# A nanobody against an actinomycete acyl carrier protein

The target was an acyl carrier protein from Actinomycetes, one of the small helical proteins that ferry growing chains during fatty acid and polyketide synthesis.

Target sequence: MAENMSKDEIIRTVTELVAAEFGRPAEELTPDTDLSSVEGADSVKVLRSVARIERTFDIELEDDQVFGFKTINHVADAVAALIAERS

Starting nanobody: QVQLQESGGGLVQPGGSLRLSCAASGFTFSNYNMNWVRQAPGEGREWVSSIWPDGGATYYADSVKGRFTIARDNVKNTLYLLMDSLKSDDTAVYYCARVAGFGGPDLSYFQSWGQGTQVTVSS

Folding the sequences together gives this model.
């Protein structure tokens, strides 16, 4: 049975995974936070976050999609679309 | 301190080739998405190309695809742009730029810039 998650649930989960990878409290991040502006951010942490998100949601994000991401909302939109496609 | 220094620009005939270099210091170069951006006279800055930290993914603006090649050497902390089949429209100052996030053509992602190197394509 495919998981039925709301957009808000997806955003929360993505936020938690990103925050964990960056070593920061999840409450410091918002859906509109520019991930490149977070203190201590680097591109490896961003790519590791994507890998954790892929495992958590059992999806595959294309490199071209990832290249276009800037915020948690961008990531969550892509996740939601992929989940919707498989169900 | 993050330092990026471009070199290798110059005057070249149409159809010619150039190789640009960007020496990086003051940060762990291999952890960052690196980029080339250019600015033609009287124009805004235009994203040209990006390369991910491991060199495995590369991206190009449509205007340069098939003619330009981005590369990096994580041992020497150096970013390269190999430019072939140069056109007059390629005349610009070329900048090396660092990004911490996912990357993309939106220049608001870009944290640090070099001083630029001038490329002039003229007959």
């Amino acid at each position: 049975m495919a998981e039925n998650m709301s957009k808000d649930e997806i955003i929360r989960t993505v936020t938690e995974l990103v925050a964990a990878e960056f070593g920061r409290p999840a409450e410091e991040l918002t859906p509109d936070t520019d991930l490149s502006s977070v203190e201590g951010a680097d591109s490896v942490k961003v790519l590791r976050s994507v890998a954790r998100i892929e495992r958590t949601f059992d999806i595959e994000l294309e490199d071209d999609q990832v290249f276009g991401f800037k915020t948690i909302n961008h990531v969550a939109d892509a996740v939601a679309a992929l989940i919707a496609e498989r169900s | 301190q993050v330092q990026l220094q471009e070199s290798g620009g110059g005057l070249v005939q149409p159809g010619g080739s150039l190789r640009l270099s960007c020496a990086a210091s003051g940060f762990t170069f291999s952890n960052y998405n690196m980029n080339w951006v250019r600015q033609a006279p009287g124009e805004g800055r235009e994203w040209v190309s990006s390369i991910w930290p491991d060199g495995g993914a590369t991206y190009y603006a449509d205007s340069v695809k098939g003619r330009f090649t981005i590369a990096r050497d994580n041992v020497k902390n150096t970013l390269y742009l190999l430019m072939d089949s140069l056109k007059s429209d390629d005349t610009a100052v070329y900048y090396c730029a660092r990004v911490a996030g996912f990357g993309g053509p939106d220049l608001s992602y870009f944290q640090s810039w070099g001083q630029g190197t001038q490329v002039t394509v003229s007959s």

The site combined two stretches of helix and loop on the target, D34 to L47 and D63 to K70, where hydrophobic side chains lay among serines and charged residues. Numbering is sequential along each chain and follows no antibody scheme.

All structures and changes in binding described here were computed, not measured. A script chose the mutations, and each variant was compared with its parent, the best design up to that point.

## CDR3 and CDR2 across the site

The first variant carried G101K in the binder's CDR3, where the glycine backbone had hydrogen-bonded to target S43. The predicted outcome was a loss of affinity. No reliable pose emerged, so it was only an inference that a long, charged side chain lacked room so close to the target.

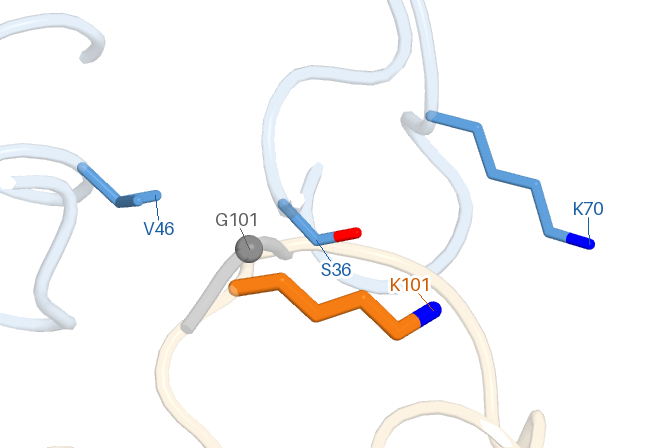
G101K beside target S36, V46 and K70, with the old side chain in gray, the new one in orange and target residues in blue. In every panel, a dashed line is a polar contact in that particular model; the discussion ignores those that don't recur across predictions.

Next came W52K, S108I and Q111S. In CDR2, W52 had rested against target L47, D63, V66 and F67, while in CDR3, S108 had grazed K70 and Q111 had hydrogen-bonded to the S36 backbone. Together the mutations lowered predicted affinity. The complex could not be placed with confidence; losing the tryptophan's broad hydrophobic face was one plausible cause.

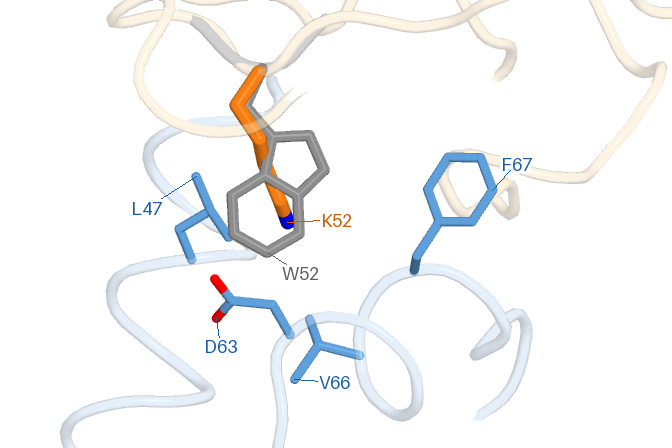
W52K laid onto the parent's pose, with target L47, D63, V66 and F67.

A100R replaced a CDR3 alanine that sat against target S36 and A41 and hydrogen-bonded to S43 through its backbone. Modelled binding went down. There was no dependable structure to inspect, but an arginine would probably struggle to fit where the two backbones met.

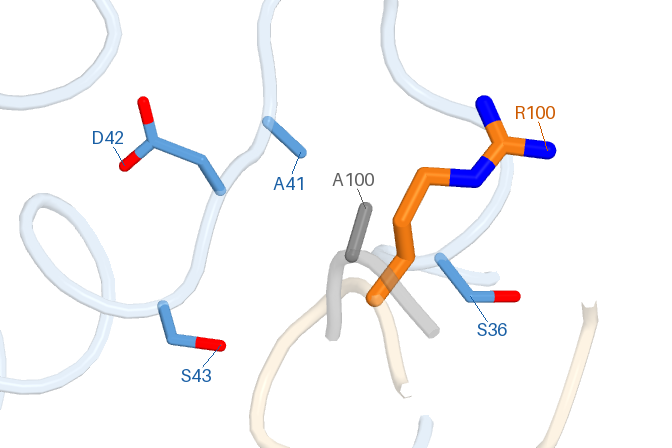
A100R with target S36, A41, D42 and S43.

W52N, Y59R and G104I changed three neighbours of target F67. Besides the tryptophan, these were Y59 in CDR2, which also touched target D64 and hydrogen-bonded to the D63 backbone, and G104 in CDR3, which only brushed F67. The computed effect on binding was unfavorable. The pose was uncertain, though removing two aromatic rings may have left the hydrophobic patch poorly covered.

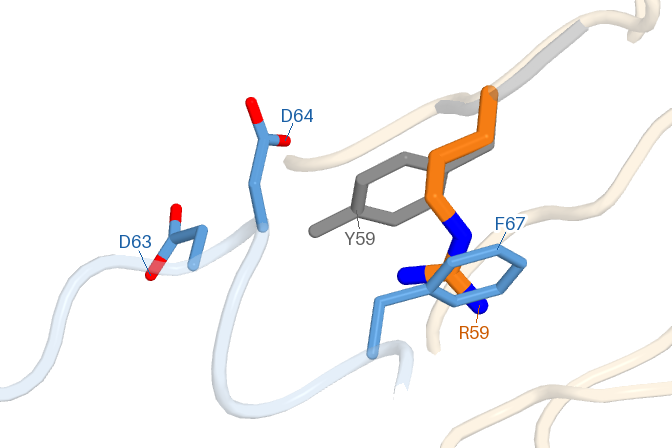
Y59R superimposed on the parent's pose, near target D63, D64 and F67.

## Around target S43 and F67

N33F altered a CDR1 residue whose backbone hydrogen-bonded to target S43. The prediction was essentially no change in affinity, and the parent was kept. F33 retained that bond and added contacts with target S43, L47 and F67, while binder G103 gained a backbone hydrogen bond to K70. The contacts did not explain why these additions brought no benefit.

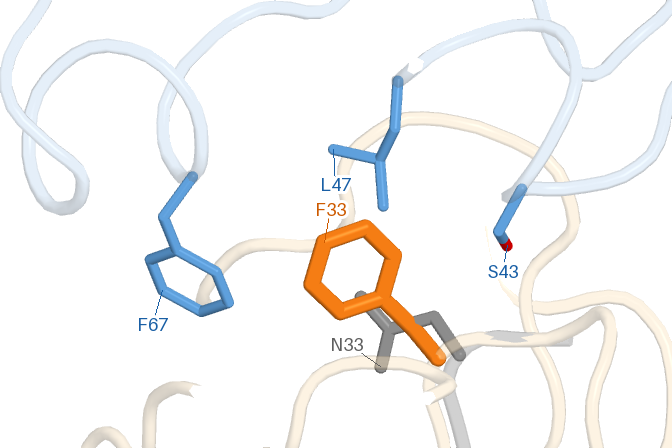
N33F among target S43, L47 and F67.

W52L, A100G and G101L combined a smaller side chain over target L47 and F67 with changes to two CDR3 residues that bonded to S43. This reduced the expected affinity. Without a trustworthy pose, lost packing in CDR2 could not be told apart from a disturbed CDR3.

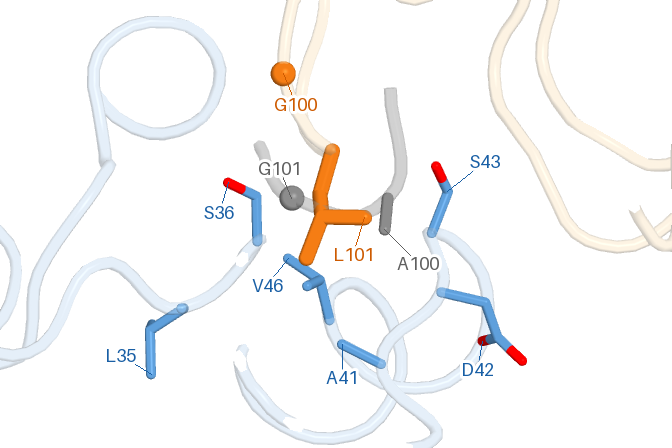
G101L and A100G with target L35, S36, A41, D42, S43 and V46.

G103S put a small polar side chain on a CDR3 glycine that had only skimmed target F67. Predicted binding went up, and this variant became the parent. S103 formed a backbone-to-backbone hydrogen bond with F67, and its neighbour F102 gained contact with target S43 while leaving V50 and F69. Serine is less flexible than glycine, so it may have steadied the loop in a shape suited to that bond.

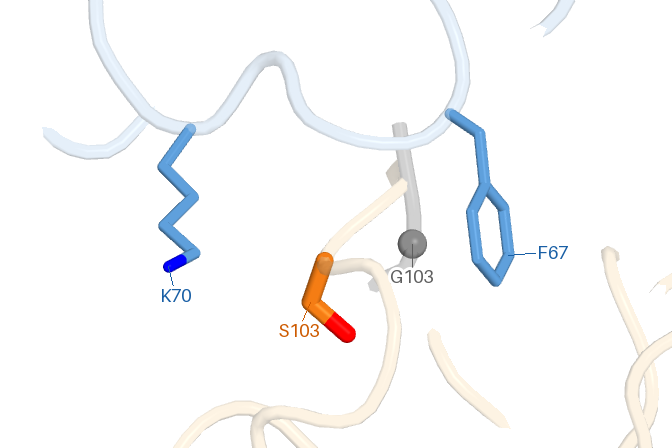
G103S beside target F67 and K70.

Q111E changed a glutamine that, in the new parent, made only glancing contact with target S36. Its modelled effect on binding was unfavorable. The glutamate touched S36 just as lightly, so the contacts offered no explanation. Repulsion from this acidic target was a possibility.

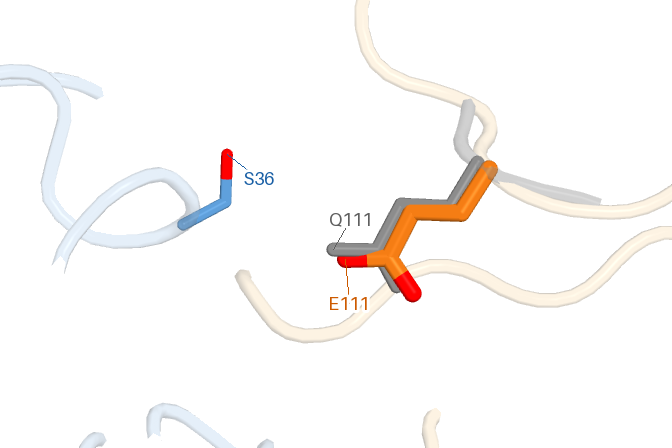
Q111E next to target S36.

W52F, A100S and S103G altered the tryptophan on the hydrophobic patch, the alanine against target S36 and A41, and the serine newly bonded to F67. A loss of affinity was predicted. F52 kept target L47 and F67 but no longer reached D63 or V66, S100 retained only part of the hydrogen bonding to S43, and G103 lost the bond to F67. Binder F102 also slipped off S43. Any of these losses could have contributed.

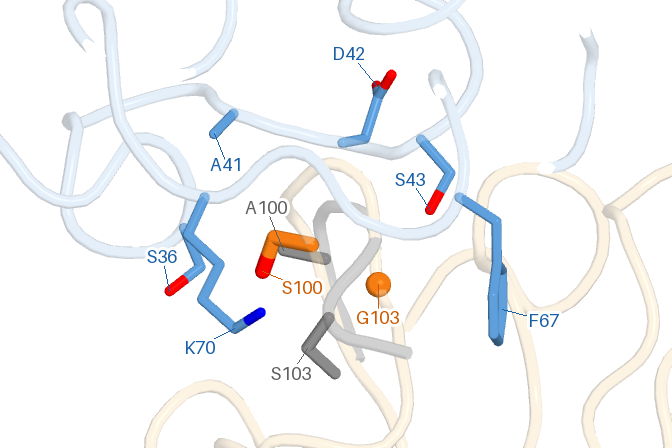
A100S and S103G with target S36, A41, D42, S43, F67 and K70.

## The hydrophobic middle of the site

F102Y, S103Y and P105F all fell in CDR3. F102 had nestled among target S43, V46, L47, V66 and F67, S103 had bonded to the F67 backbone, and P105 had scarcely reached F67. The combination sharply lowered predicted affinity. No convincing pose was found; a hydroxyl in hydrophobic surroundings and crowding from the added rings were both possible causes.

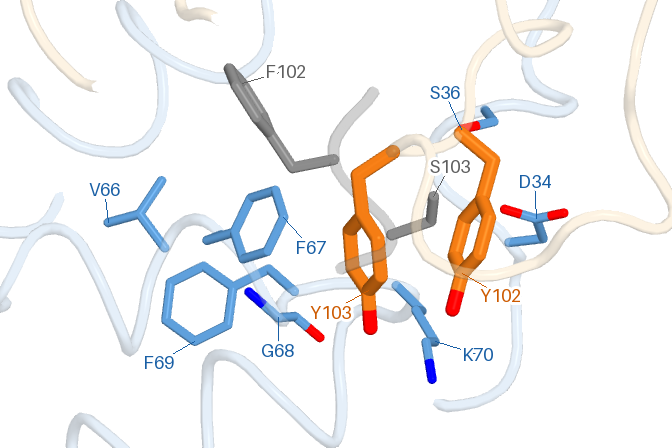
F102Y and S103Y laid onto the parent's pose, with target D34, S36 and V66 through K70.

F102H changed that same enclosed phenylalanine alone. Computed binding went down steeply. Although the resulting geometry was uncertain, the loss could this time be assigned to a single position. Histidine is smaller and more polar, and burying its ring nitrogens among valines and a leucine would probably be costly.

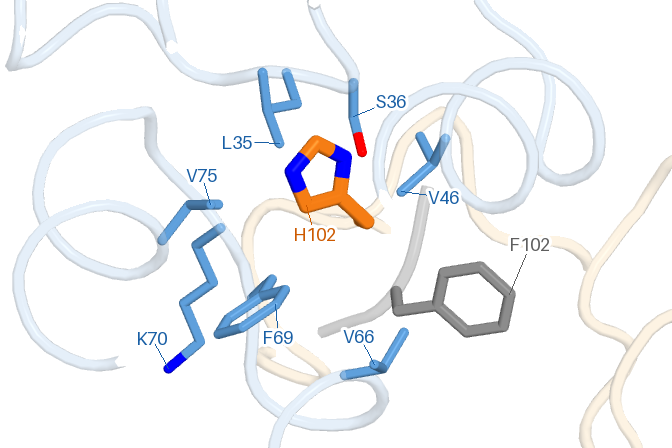
F102H overlaid on the parent's pose, with target L35, S36, V46, V66, F69, K70 and V75.

W52R, Y59F and F102M replaced three aromatic residues that together covered the target from V46 and L47 across to D64 and F67. The predicted effect was strongly unfavorable, and the binder had no well-defined placement. Neither arginine nor methionine offers an aromatic ring, which may have mattered, but the individual contributions could not be separated.

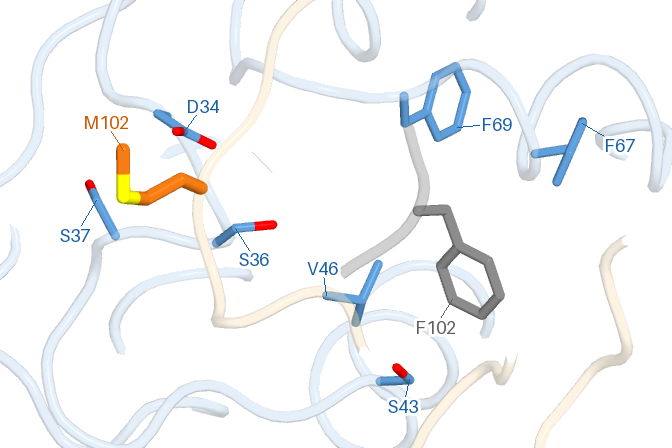
F102M laid onto the parent's pose, near target D34, S36, S37, S43, V46, F67 and F69.

## Backbone contacts and the charged rim

N33L, V99N and Q111E came together. N33 in CDR1 and V99 in CDR3 had both hydrogen-bonded to target S43 through their backbones, and Q111 had lightly touched S36. The predicted outcome was a large gain of affinity, and all three mutations joined G103S in the new parent.

Both bonds to S43 survived, L33 leaned on target F67, and binder Y109 gained a hydrogen bond to target D34. E111 made no steady contact. Leucine may have improved the hydrophobic cover while asparagine adjusted CDR3, but no single mutation could be credited. Q111E alone had been unfavorable, and reaching F67 from position 33 had not been enough for N33F.

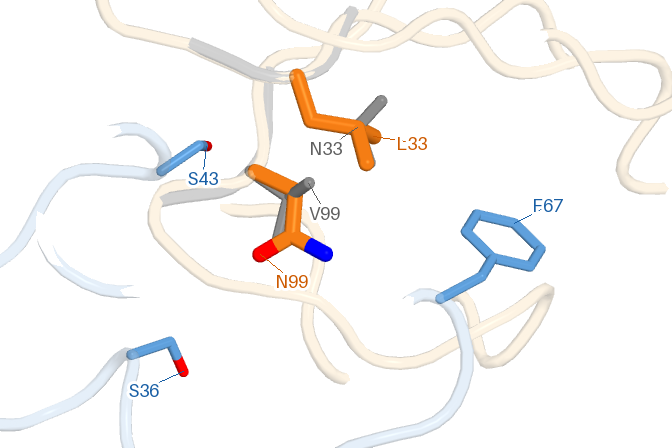
N33L and V99N with target S36, S43 and F67.

G104I replaced a glycine that now made its own backbone-to-backbone hydrogen bond with target F67. It greatly lowered modelled affinity. The isoleucine lay against F67, but the backbone bonds from both 103 and 104 disappeared, as did the packing of binder D106 against target K70. Glycine probably allowed a turn that a β-branched residue could not follow.

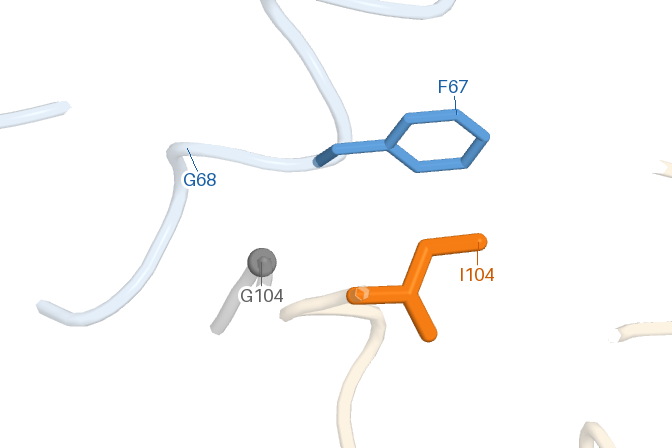
G104I beside target F67 and G68.

Y59F removed the hydroxyl from the tyrosine that bonded to the target's D63 backbone and touched D64 and F67. Predicted binding stayed about level, so the parent was retained. F59 lost the hydrogen bond but packed against all three residues, suggesting that the hydroxyl contributed little on balance.

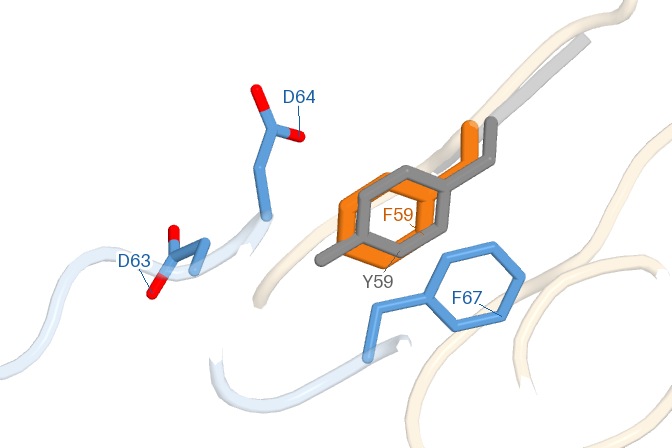
Y59F with target D63, D64 and F67.

W52Y, S103W and P105W followed. In this parent W52 contacted target L47, D63 and V66, S103 bonded to F67 and touched K70, and P105 just grazed F67. The computed effect on binding was strongly unfavorable. Y52 kept only L47, and W103 touched F67 without the backbone bond. Although W105 spread over target D64, F67 and G68, the binder's W47 and S50 came away from F67. The bulkier loop may have displaced the surrounding packing.

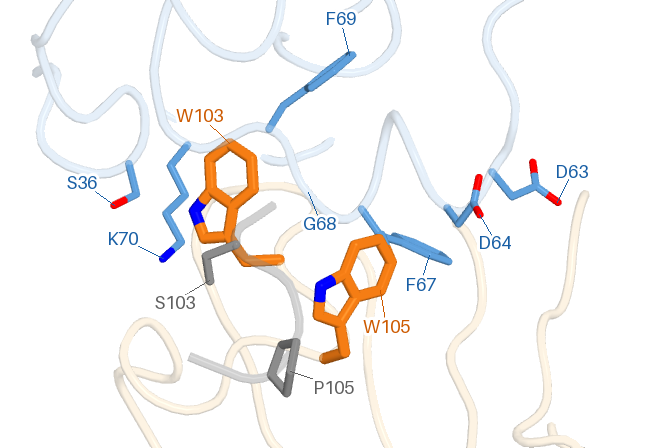
S103W and P105W with target S36, D63, D64 and F67 through K70.

## Along the target from D34 to L47

P53I, N99S and Y109A spanned the site. P53 in CDR2 had sat against target S43, V44 and L47, N99 had bonded to S43, and Y109 had bonded to D34 while lying against K70. A large loss of affinity was predicted. I53 lost S43, S99 lost its hydrogen bond, and A109 reached neither D34 nor K70. Binder N31 also gave up its backbone bond to target V44, suggesting a general loosening with no single identifiable cause.

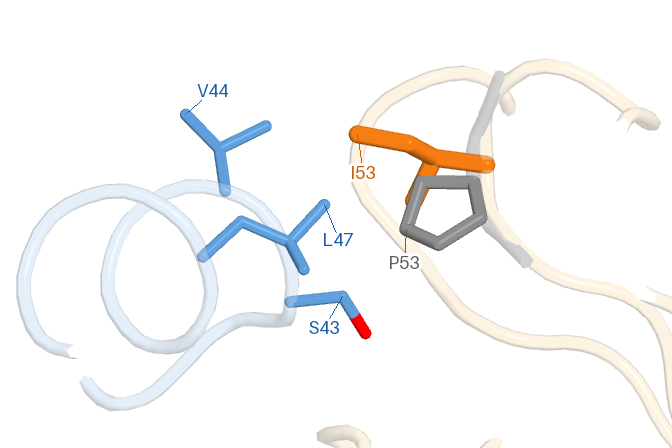
P53I against target S43, V44 and L47.

G101L, now on its own, replaced a glycine in faint contact with target S36, S43 and V46. It lowered the expected affinity. The leucine met target L35 and S36, and binder F102 gained a backbone bond to F69, but binder A100 lost its contact with A41. As with lysine earlier, a large side chain here probably could not fit without shifting the loop.

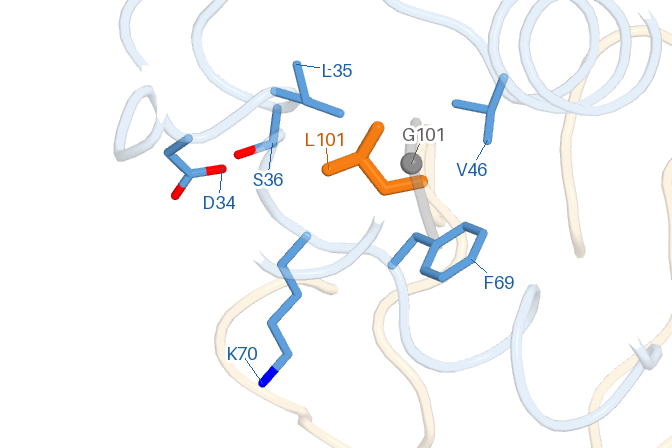
G101L with target D34, L35, S36, V46, F69 and K70.

Y32F, A57L and G101I changed that glycine along with a CDR1 tyrosine resting on target D42 and a CDR2 alanine barely reaching D63. Modelled binding went down sharply. F32 kept D42, L57 settled against D63, and I101 contacted target L35, S36, V46 and K70. These added contacts did not explain the loss, although crowding at 101 would have been consistent with the other variants there.

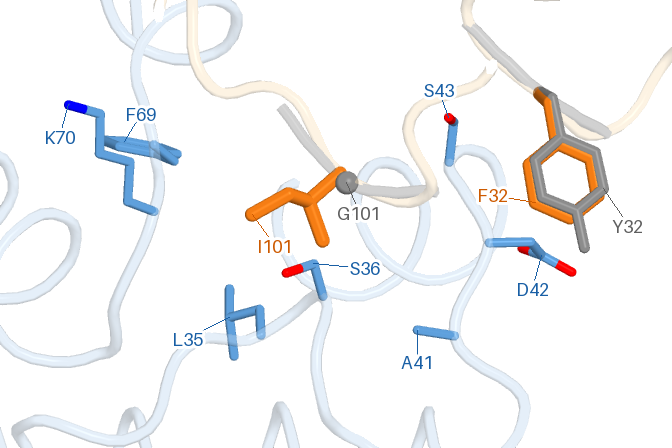
G101I and Y32F with target L35, S36, A41, D42, S43, F69 and K70.

## The interface as a whole

The best design carried N33L, V99N, G103S and Q111E. It was predicted to bind far better than the starting nanobody, with moderate confidence in the modelled interface.

Final sequence: QVQLQESGGGLVQPGGSLRLSCAASGFTFSNYLMNWVRQAPGEGREWVSSIWPDGGATYYADSVKGRFTIARDNVKNTLYLLMDSLKSDDTAVYYCARNAGFSGPDLSYFESWGQGTQVTVSS

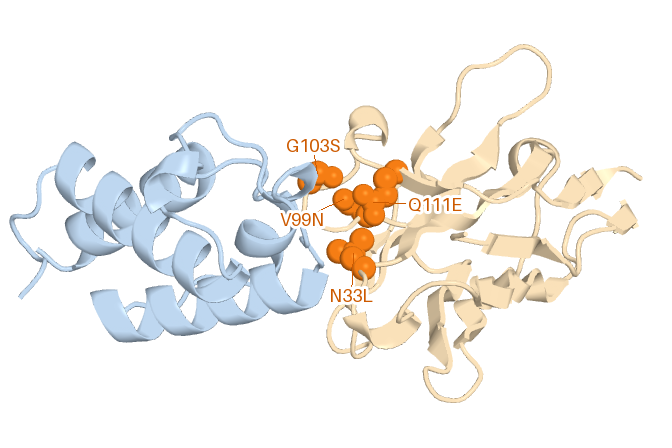
The final complex, with the target in pale blue, the binder in pale orange and side chains that differ from the start as orange spheres.

The predictions favored a binder that covered the target's V46, L47, V66 and F67 with hydrophobic side chains. Phenylalanine at binder position 102 had the clearest support. Tryptophan at 52 also appeared preferred, although it was only ever replaced alongside other residues. L33, W47, S50 and a ring at 59, either tyrosine or phenylalanine, completed the packing around target F67.

Around this core, the models favored close backbone hydrogen bonding, from binder positions 31, 33, 99 and 100 to target S43 and from 103 to F67, joined there by 104. That went with small residues on either side of F102: alanine at 100, glycine at 101 and 104, and serine at 103. At the rim, binder Y109 hydrogen-bonded to target D34 and binder D106 formed a salt bridge with K70. L33, N99 and E111 were supported only as a set.

The predictions argued against a polar ring at 102, against bulky side chains at 100, 101 or 104, and against accepting extra side-chain contact at the expense of the backbone bonds to F67.